# A nanobody against a Pseudomonas UspA domain

The target is a UspA domain-containing protein from Pseudomonas, possibly one domain of a longer chain.

Target sequence: MQSLMLATDLSSAAEPALRRAAALARKYHCPWFILHVVEDETPQAGQQSAGHLERRMEMLARLAGRAPEIWIEHGDVVDQVMACARWAEVDLLVLGAGSLGGYLRDLPCEMLVVPHARNAKAA

Starting nanobody (VHH): QVQLQESGGGLVQPGGSLRLSCTASESISENLPMGWYRQISGKERELVARIKLKGDGTDYSDSVKGRFTITRDNTKNTVYLQMNSLKRGDTAVYYCNAMAKEGNIAEHIWGQGTQVTVSS

Structure prediction before any mutation:
């Protein structure tokens, strides 16, 4: 395992996928990426998402044994997730079941879909 | 804040060549891409070419493969796009793009754009 990527909508329902990705990065002692795609093209939406992840950075680093590299993209979620996984050349793409765990073609790597939390709160 | 400055656009005849330059105001992380997108009038911005600043990774859109070449000079924080065999369909505003990190957060940053016009 050379690296892995978590694609997340940052919802509380996607928290199990985040914890799983961090655990895998710790297990394999590898770099890990968190990708969030903002469908709203306003710069403010991207800044809000970055701020959310920044506040959690110390905890994420403790969970995985290293801080993630965070990528904020804009545009179509499926297109960006596929493009980013390919460009970063990750060995594993981790997704939450309620995000884009649907139909993907020409997968760039192995995919792990993690079920959402049963008592997920609205983000 | 990293800023991108493009240069080298202009008017050229079909079959001609142009070289675009893009300089970052600060060093960009070597693991993050830098490159070029273009916006043809009435269409969404599309990837043209991008390059890893370390290693051998390049990526080209199918429409420019074999005609355009992206290169880098890390000592100048600059990427170049050599555009050969230009066609009228290459007419667009060309935007330099990089992913820039602040701490552990990487986001796309964009230049102001440079116009390339291919016309007889």
């Amino acid at each position: 395992m050379q690296s892995l990527m978590l694609a997340t909508d940052l919802s509380s329902a996607a928290e199990p996928a985040l914890r799983r990705a961090a655990a895998l990065a710790r297990k394999y002692h590898c770099p890990w990426f968190i990708l969030h795609v903002v469908e709203d093209e306003t710069p403010q939406a991207g800044q809000q998402s970055a701020g959310h992840l920044e506040r959690r950075m110390e905890m994420l680093a403790r969970l995985a044994g290293r801080a993630p590299e965070i990528w904020i993209e804009h545009g179509d979620v499926v297109d960006q997730v596929m493009a980013c996984a390919r460009w970063a050349e990750v060995d594993l793409l981790v997704l939450g079941a309620g995000s884009l765990g649907g139909y993907l073609r020409d997968l760039p790597c192995e995919m792990l879909v993690v079920p959402h939390a049963r008592n997920a709160k609205a983000a | 804040q990293v800023q991108l400055q493009e240069s080298g656009g202009g008017l050229v005849q079909p079959g001609g060549s142009l070289r675009l330059s893009c300089t970052a105001s600060e060093s960009i992380s070597e693991n993050l891409p830098m490159g070029w997108y273009r916006q043809i009038s009435g269409k969404e911005r599309e990837l043209v070419a991008r390059i890893k600043l370390k290693g051998d990774g390049t990526d080209y859109s199918d429409s420019v493969k074999g005609r355009f070449t992206i290169t880098r000079d890390n000592t100048k924080n600059t990427v170049y796009l050599q555009m050969n065999s230009l066609k009228r369909g290459d007419t667009a505003v060309y935007y330099c793009n990089a992913m820039a990190k602040e701490g552990n957060i990487a986001e796309h940053i964009w230049g102001q754009g440079t116009q390339v016009t291919v016309s007889s």

The site centers on the target strand E69–E73, with a helix bearing A50, E54 and M57 on one side and R86, W87 and E89 on the other. Numbering is sequential along each chain, with no antibody scheme. All structures and binding outcomes here are computed; none is measured.

Each mutant is compared with the parent sequence, the best design up to that point. Replacements are always in the nanobody.

## The central strand and its flanks

A106F replaces a CDR3 alanine whose backbone hydrogen-bonds to target I70 and I72. It is predicted to destabilize the complex severely. No reliable binding pose emerges, perhaps because a ring is hard to accommodate where the backbones pair.

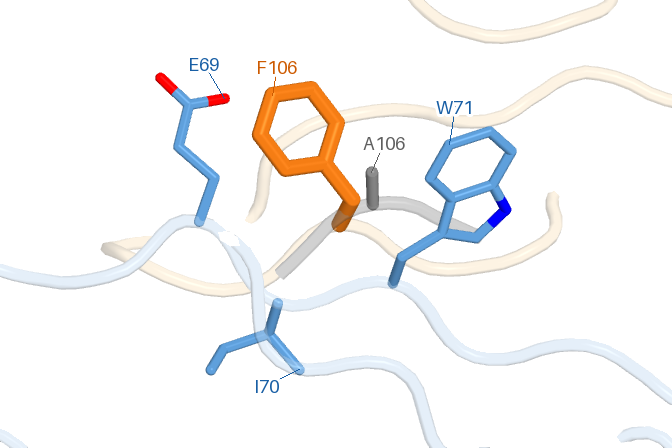
A106F near target E69, I70 and W71, with the old side chain gray, the new one orange and target residues blue, as in all close-ups. Dashes in these pictures mark polar contacts in a single prediction; the discussion ignores those that don't recur across predictions.

L32G+R50A removes a CDR1 leucine lying against target W71 and a CDR2 arginine lying against target W87. Predicted binding is improved, and this becomes the parent sequence. Both new residues only graze their tryptophans, while nanobody S29 gains a hydrogen bond to target E69, N31 reaches target F33, and K52 settles against target E89. Less bulk may let the loops seat better, though neither replacement can be credited alone.

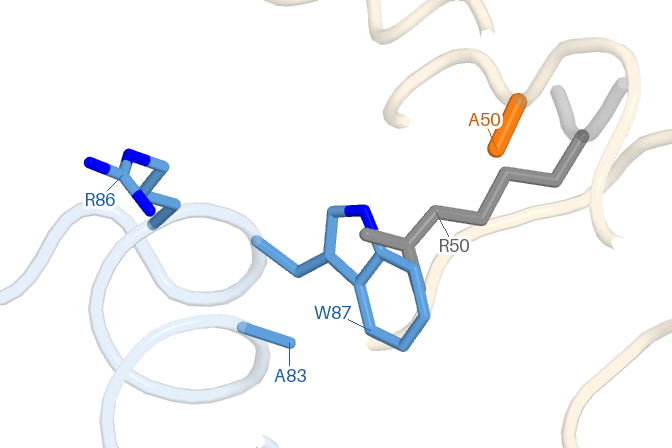
R50A with target A83, R86 and W87.

I105V shortens a CDR3 side chain resting on target A50, E54 and I70. Predicted binding is essentially unchanged, so isoleucine stays. Valine still meets E54 and I70, suggesting that the contact with target A50 is dispensable.

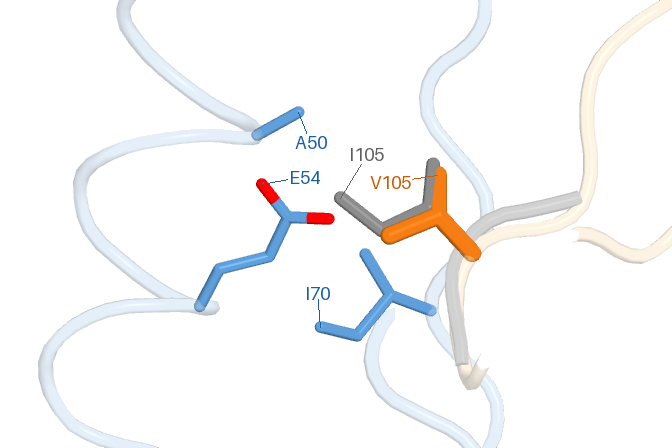
I105V with target A50, E54 and I70.

A106Y alters the alanine that, in this parent sequence, pairs with the backbone of target I70. The replacement is expected to hurt. Tyrosine contacts target E69 and W71 and makes backbone bonds to I70 and I72, but nanobody S29 and N31 lose their hydrogen bonds to E69. Like phenylalanine, it probably crowds this part of the interface.

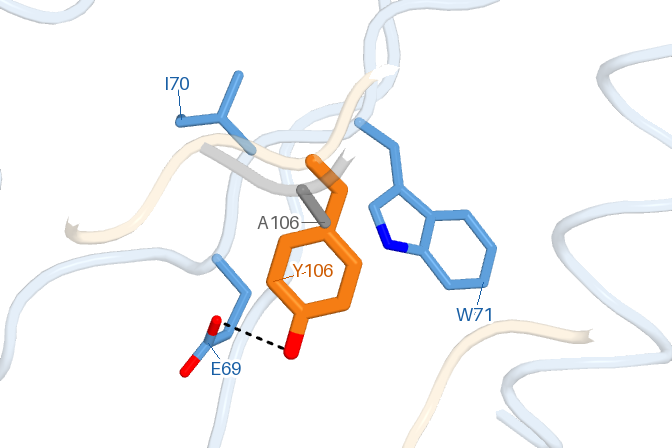
A106Y with target E69, I70 and W71.

D56Q+N104T changes a CDR2 aspartate that brushes target E89 and a CDR3 asparagine that touches target M57 and bonds to the I70 backbone. Predicted binding is reduced. T104 keeps both interactions, and Q56 has no lasting partner. The contacts do not reveal which replacement is responsible.

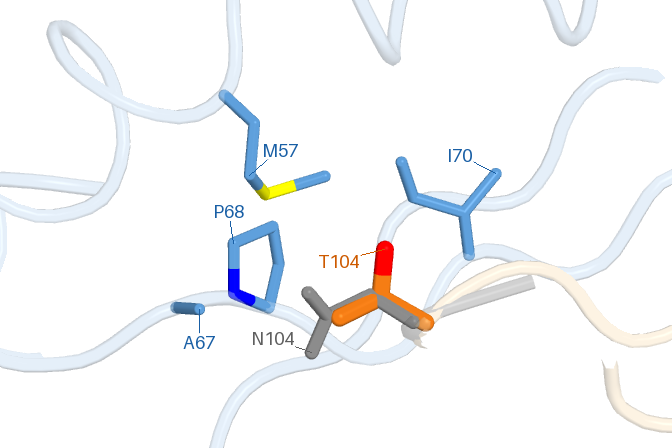
N104T with target M57, A67, P68 and I70.

## Around target W71, W87 and E69

D59P replaces a CDR2 aspartate in marginal contact with target W87. The mutant is predicted to destabilize the complex. Proline lies more fully against W87, but losing the charge or constraining the backbone may outweigh that.

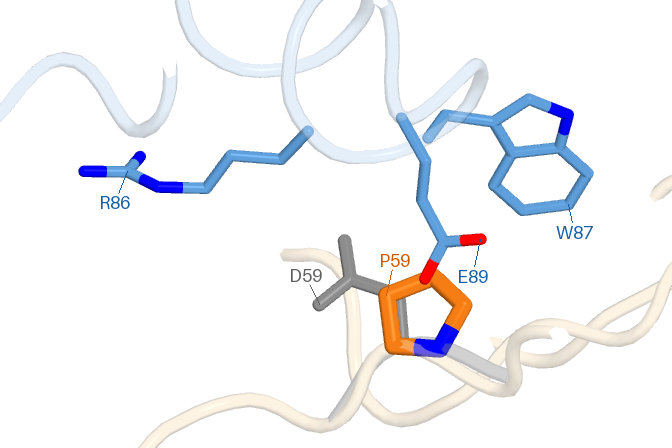
D59P with target R86, W87 and E89, the old binder overlaid on the new pose.

M99A trims the CDR3 methionine that covers target W71. This is expected to hurt. Alanine makes no persistent contact, and nanobody K52 also comes away from target W87. Methionine's flexible, nonpolar chain likely supplies useful coverage of the indole ring.

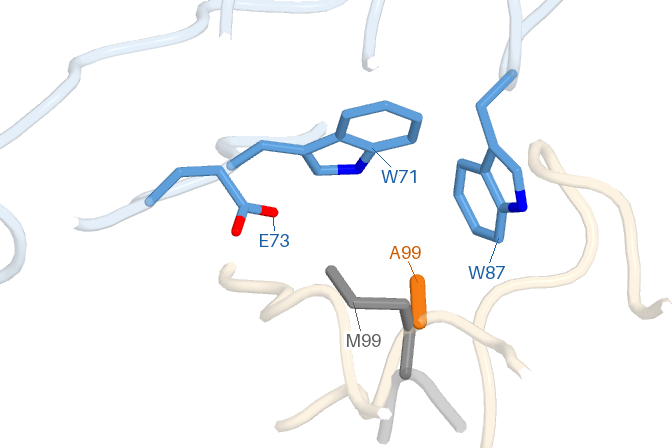
M99A with target W71, E73 and W87.

P33V+M99W replaces the CDR1 proline on target W87 together with the methionine on target W71. Predicted binding is reduced. V33 still meets W87, while W99 touches target W71, E73 and C84 and hydrogen-bonds to E73. The added contacts do not yield a better design, although either replacement could be at fault.

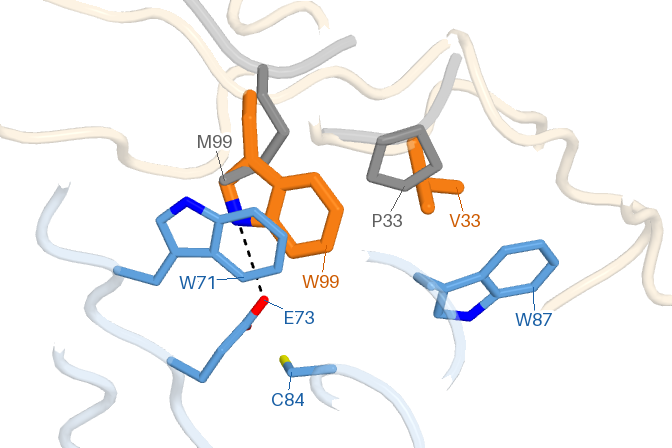
P33V+M99W with target W71, E73, C84 and W87.

S29P+D59E changes the serine bonded to target E69 and the aspartate at the edge of target W87. The pair is predicted to destabilize the complex. P29 has no stable contact, and E59 still only skims W87. The cost could come from proline's rigidity, glutamate's extra length, or both.

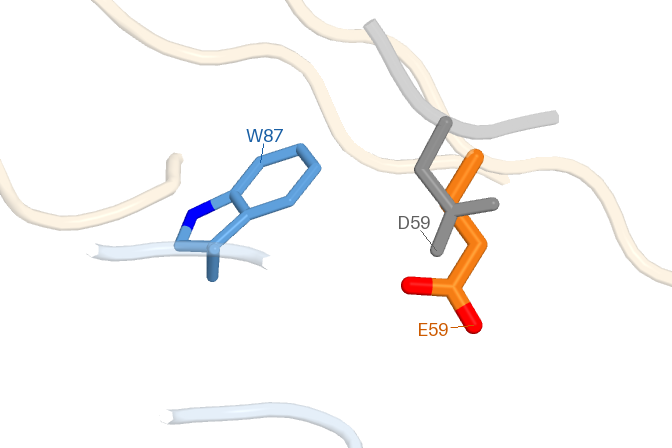
D59E with target W87.

S29T adds a methyl group to the serine that hydrogen-bonds to target E69. Predicted binding is about the same, and the parent sequence stands. Threonine keeps the bond, as its hydroxyl would suggest.

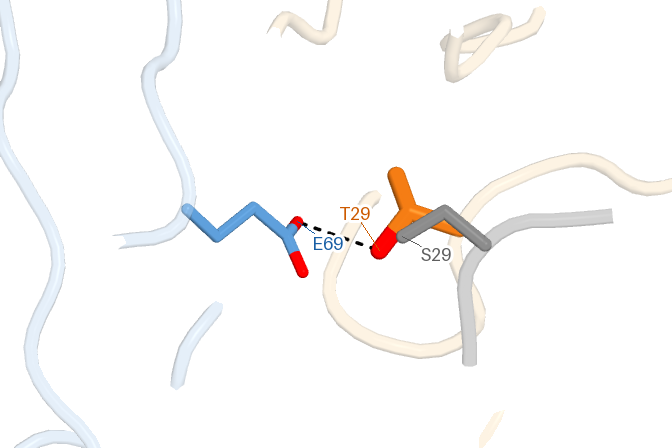
S29T with target E69.

D59N neutralizes the aspartate that lightly touches target W87. It is expected to hurt. Asparagine instead grazes target R86 and E89, and nanobody N97 gains contact with W87 as K52 loses it. Since the two side chains are similar in shape, the negative charge probably matters, plausibly because R86 is nearby.

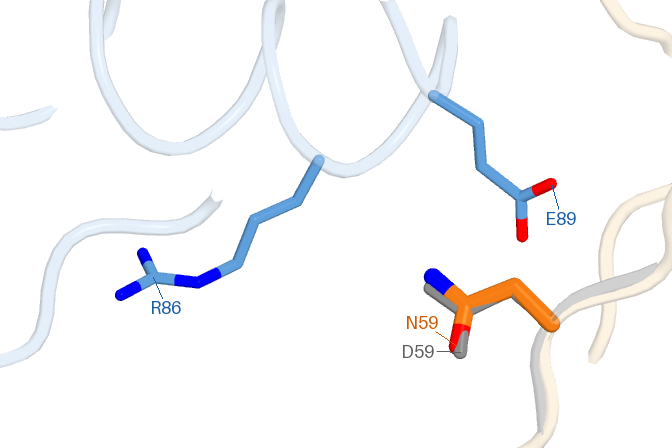
D59N with target R86 and E89, the old binder overlaid on the new pose.

G32P replaces the CDR1 glycine that just reaches target W71. Predicted binding is sharply reduced, and the nanobody finds no dependable pose. The loop may need a backbone conformation that proline cannot adopt.

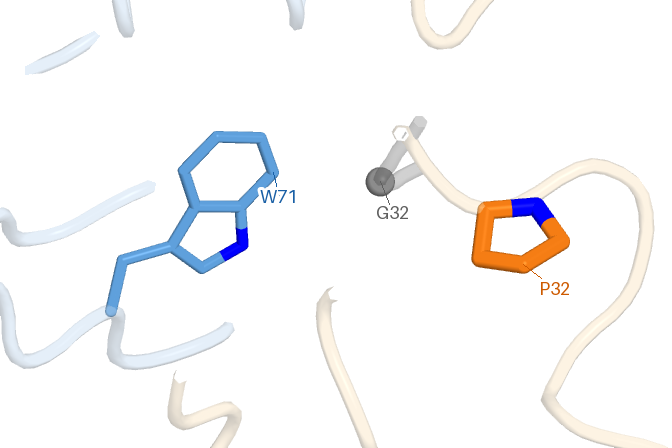
G32P with target W71.

P33L swaps the proline resting on target W87 for leucine. The complex is predicted to be destabilized. Leucine also contacts W87, so the contacts offer no explanation. Proline may help shape the loop, which would also fit the mutant containing P33V.

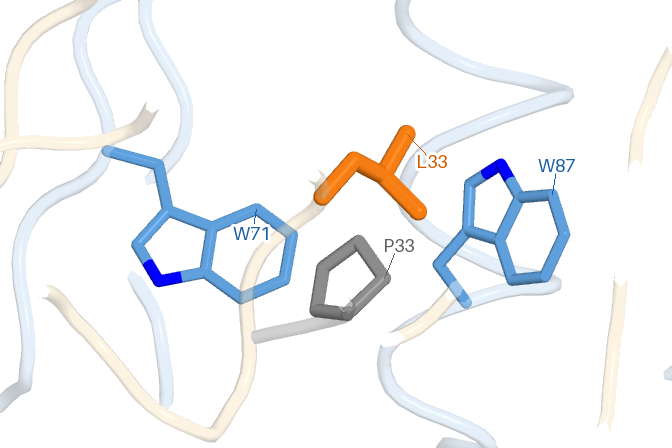
P33L with target W71 and W87.

S29I+I105V replaces the serine bonded to target E69 and the isoleucine on target A50, E54 and I70. Predicted binding is roughly unchanged, and neither replacement is kept. V105 retains those partners. I29 makes no lasting contact, and nanobody N31 loses its hold on target F33 and E69. These CDR1 contacts therefore seem not to be essential.

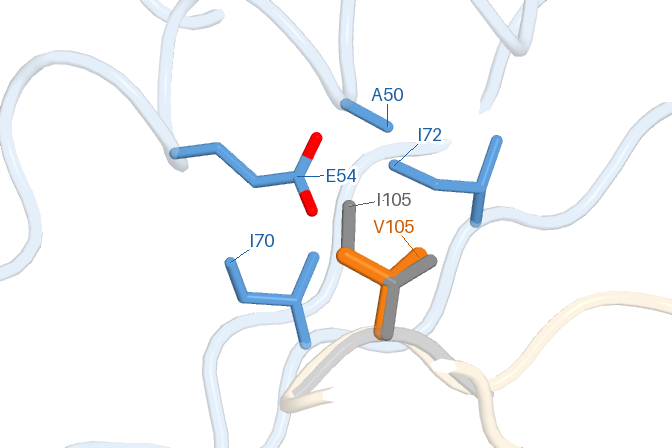
I105V with target A50, E54, I70 and I72.

A50H enlarges the nanobody alanine that sits just within reach of target W87. This is expected to hurt. Histidine lies against W87, but a larger, polar group may fit poorly here, consistent with the earlier mutant that removed arginine.

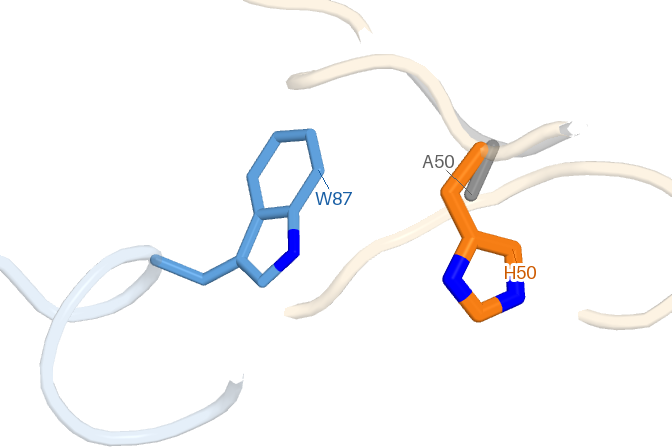
A50H with target W87, the old binder overlaid on the new pose.

S29D puts a carboxylate in place of the serine hydrogen-bonded to target E69. Predicted binding is improved, and the mutant becomes the parent sequence. Aspartate sits close to the similarly charged E69, normally an unfavorable arrangement, so the contacts do not explain the gain.

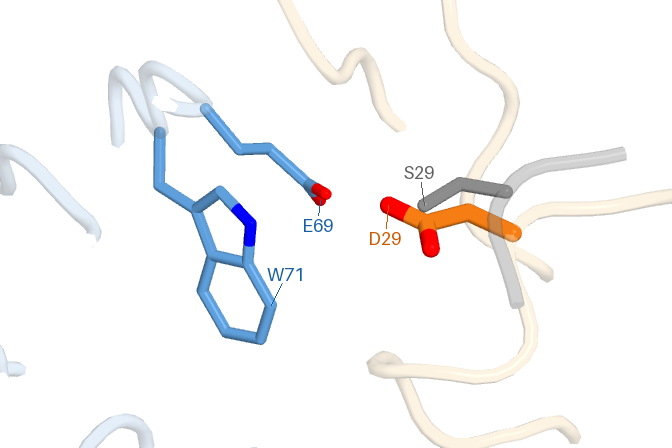
S29D with target E69 and W71.

G57M adds a side chain to a CDR2 position with no consistent target contact. It is predicted to stabilize the complex and is carried forward. The new methionine lies across target R86, W87 and E89, likely burying part of the indole and the nonpolar stems of the charged residues.

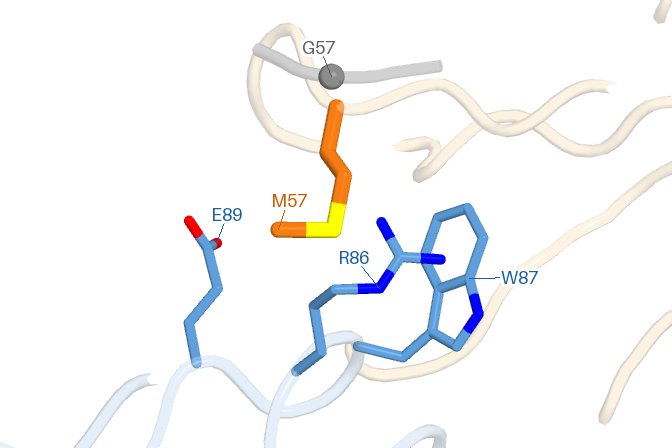
G57M with target R86, W87 and E89.

## The complete interface

The best design is the starting nanobody with S29D+L32G+R50A+G57M. Its predicted binding is greatly improved over the start, and its interface is modelled with confidence.

Final sequence: QVQLQESGGGLVQPGGSLRLSCTASESIDENGPMGWYRQISGKERELVAAIKLKGDMTDYSDSVKGRFTITRDNTKNTVYLQMNSLKRGDTAVYYCNAMAKEGNIAEHIWGQGTQVTVSS

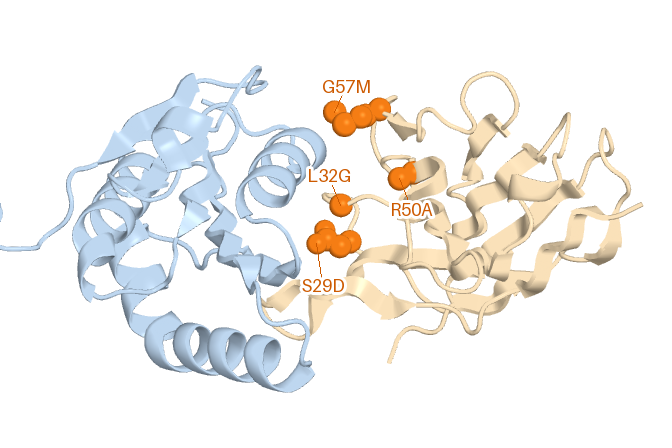
The whole final complex, with the target pale blue, the nanobody pale orange and side chains that differ from the start as orange spheres.

## What the target wants

Along the target strand, the predictions favor backbone pairing with I70 through nanobody N104 and A106, with a small side chain at 106. Position 105 accepts isoleucine or valine, and methionine at 99 suits target W71. Nanobody K101 forms a salt bridge with target E69 and H108 hydrogen-bonds to target E73, though neither was varied.

Around target W87, they favor nanobody proline at 33, alanine at 50 and methionine at 57. Complementary charges border this patch in the final model: nanobody D59 pairs with target R86, and K52 with target E89. In CDR1, glycine at 32 is favored together with alanine at 50. Position 29 is fairly tolerant, with aspartate preferred for unclear reasons.

The predictions argue against aromatic rings at nanobody 106, proline at 32, leucine at 33, histidine at 50, alanine at 99 and loss of the aspartate at 59. Extra contact alone is a poor guide, since several mutants touch the target more at the replaced position and are still predicted to bind less well.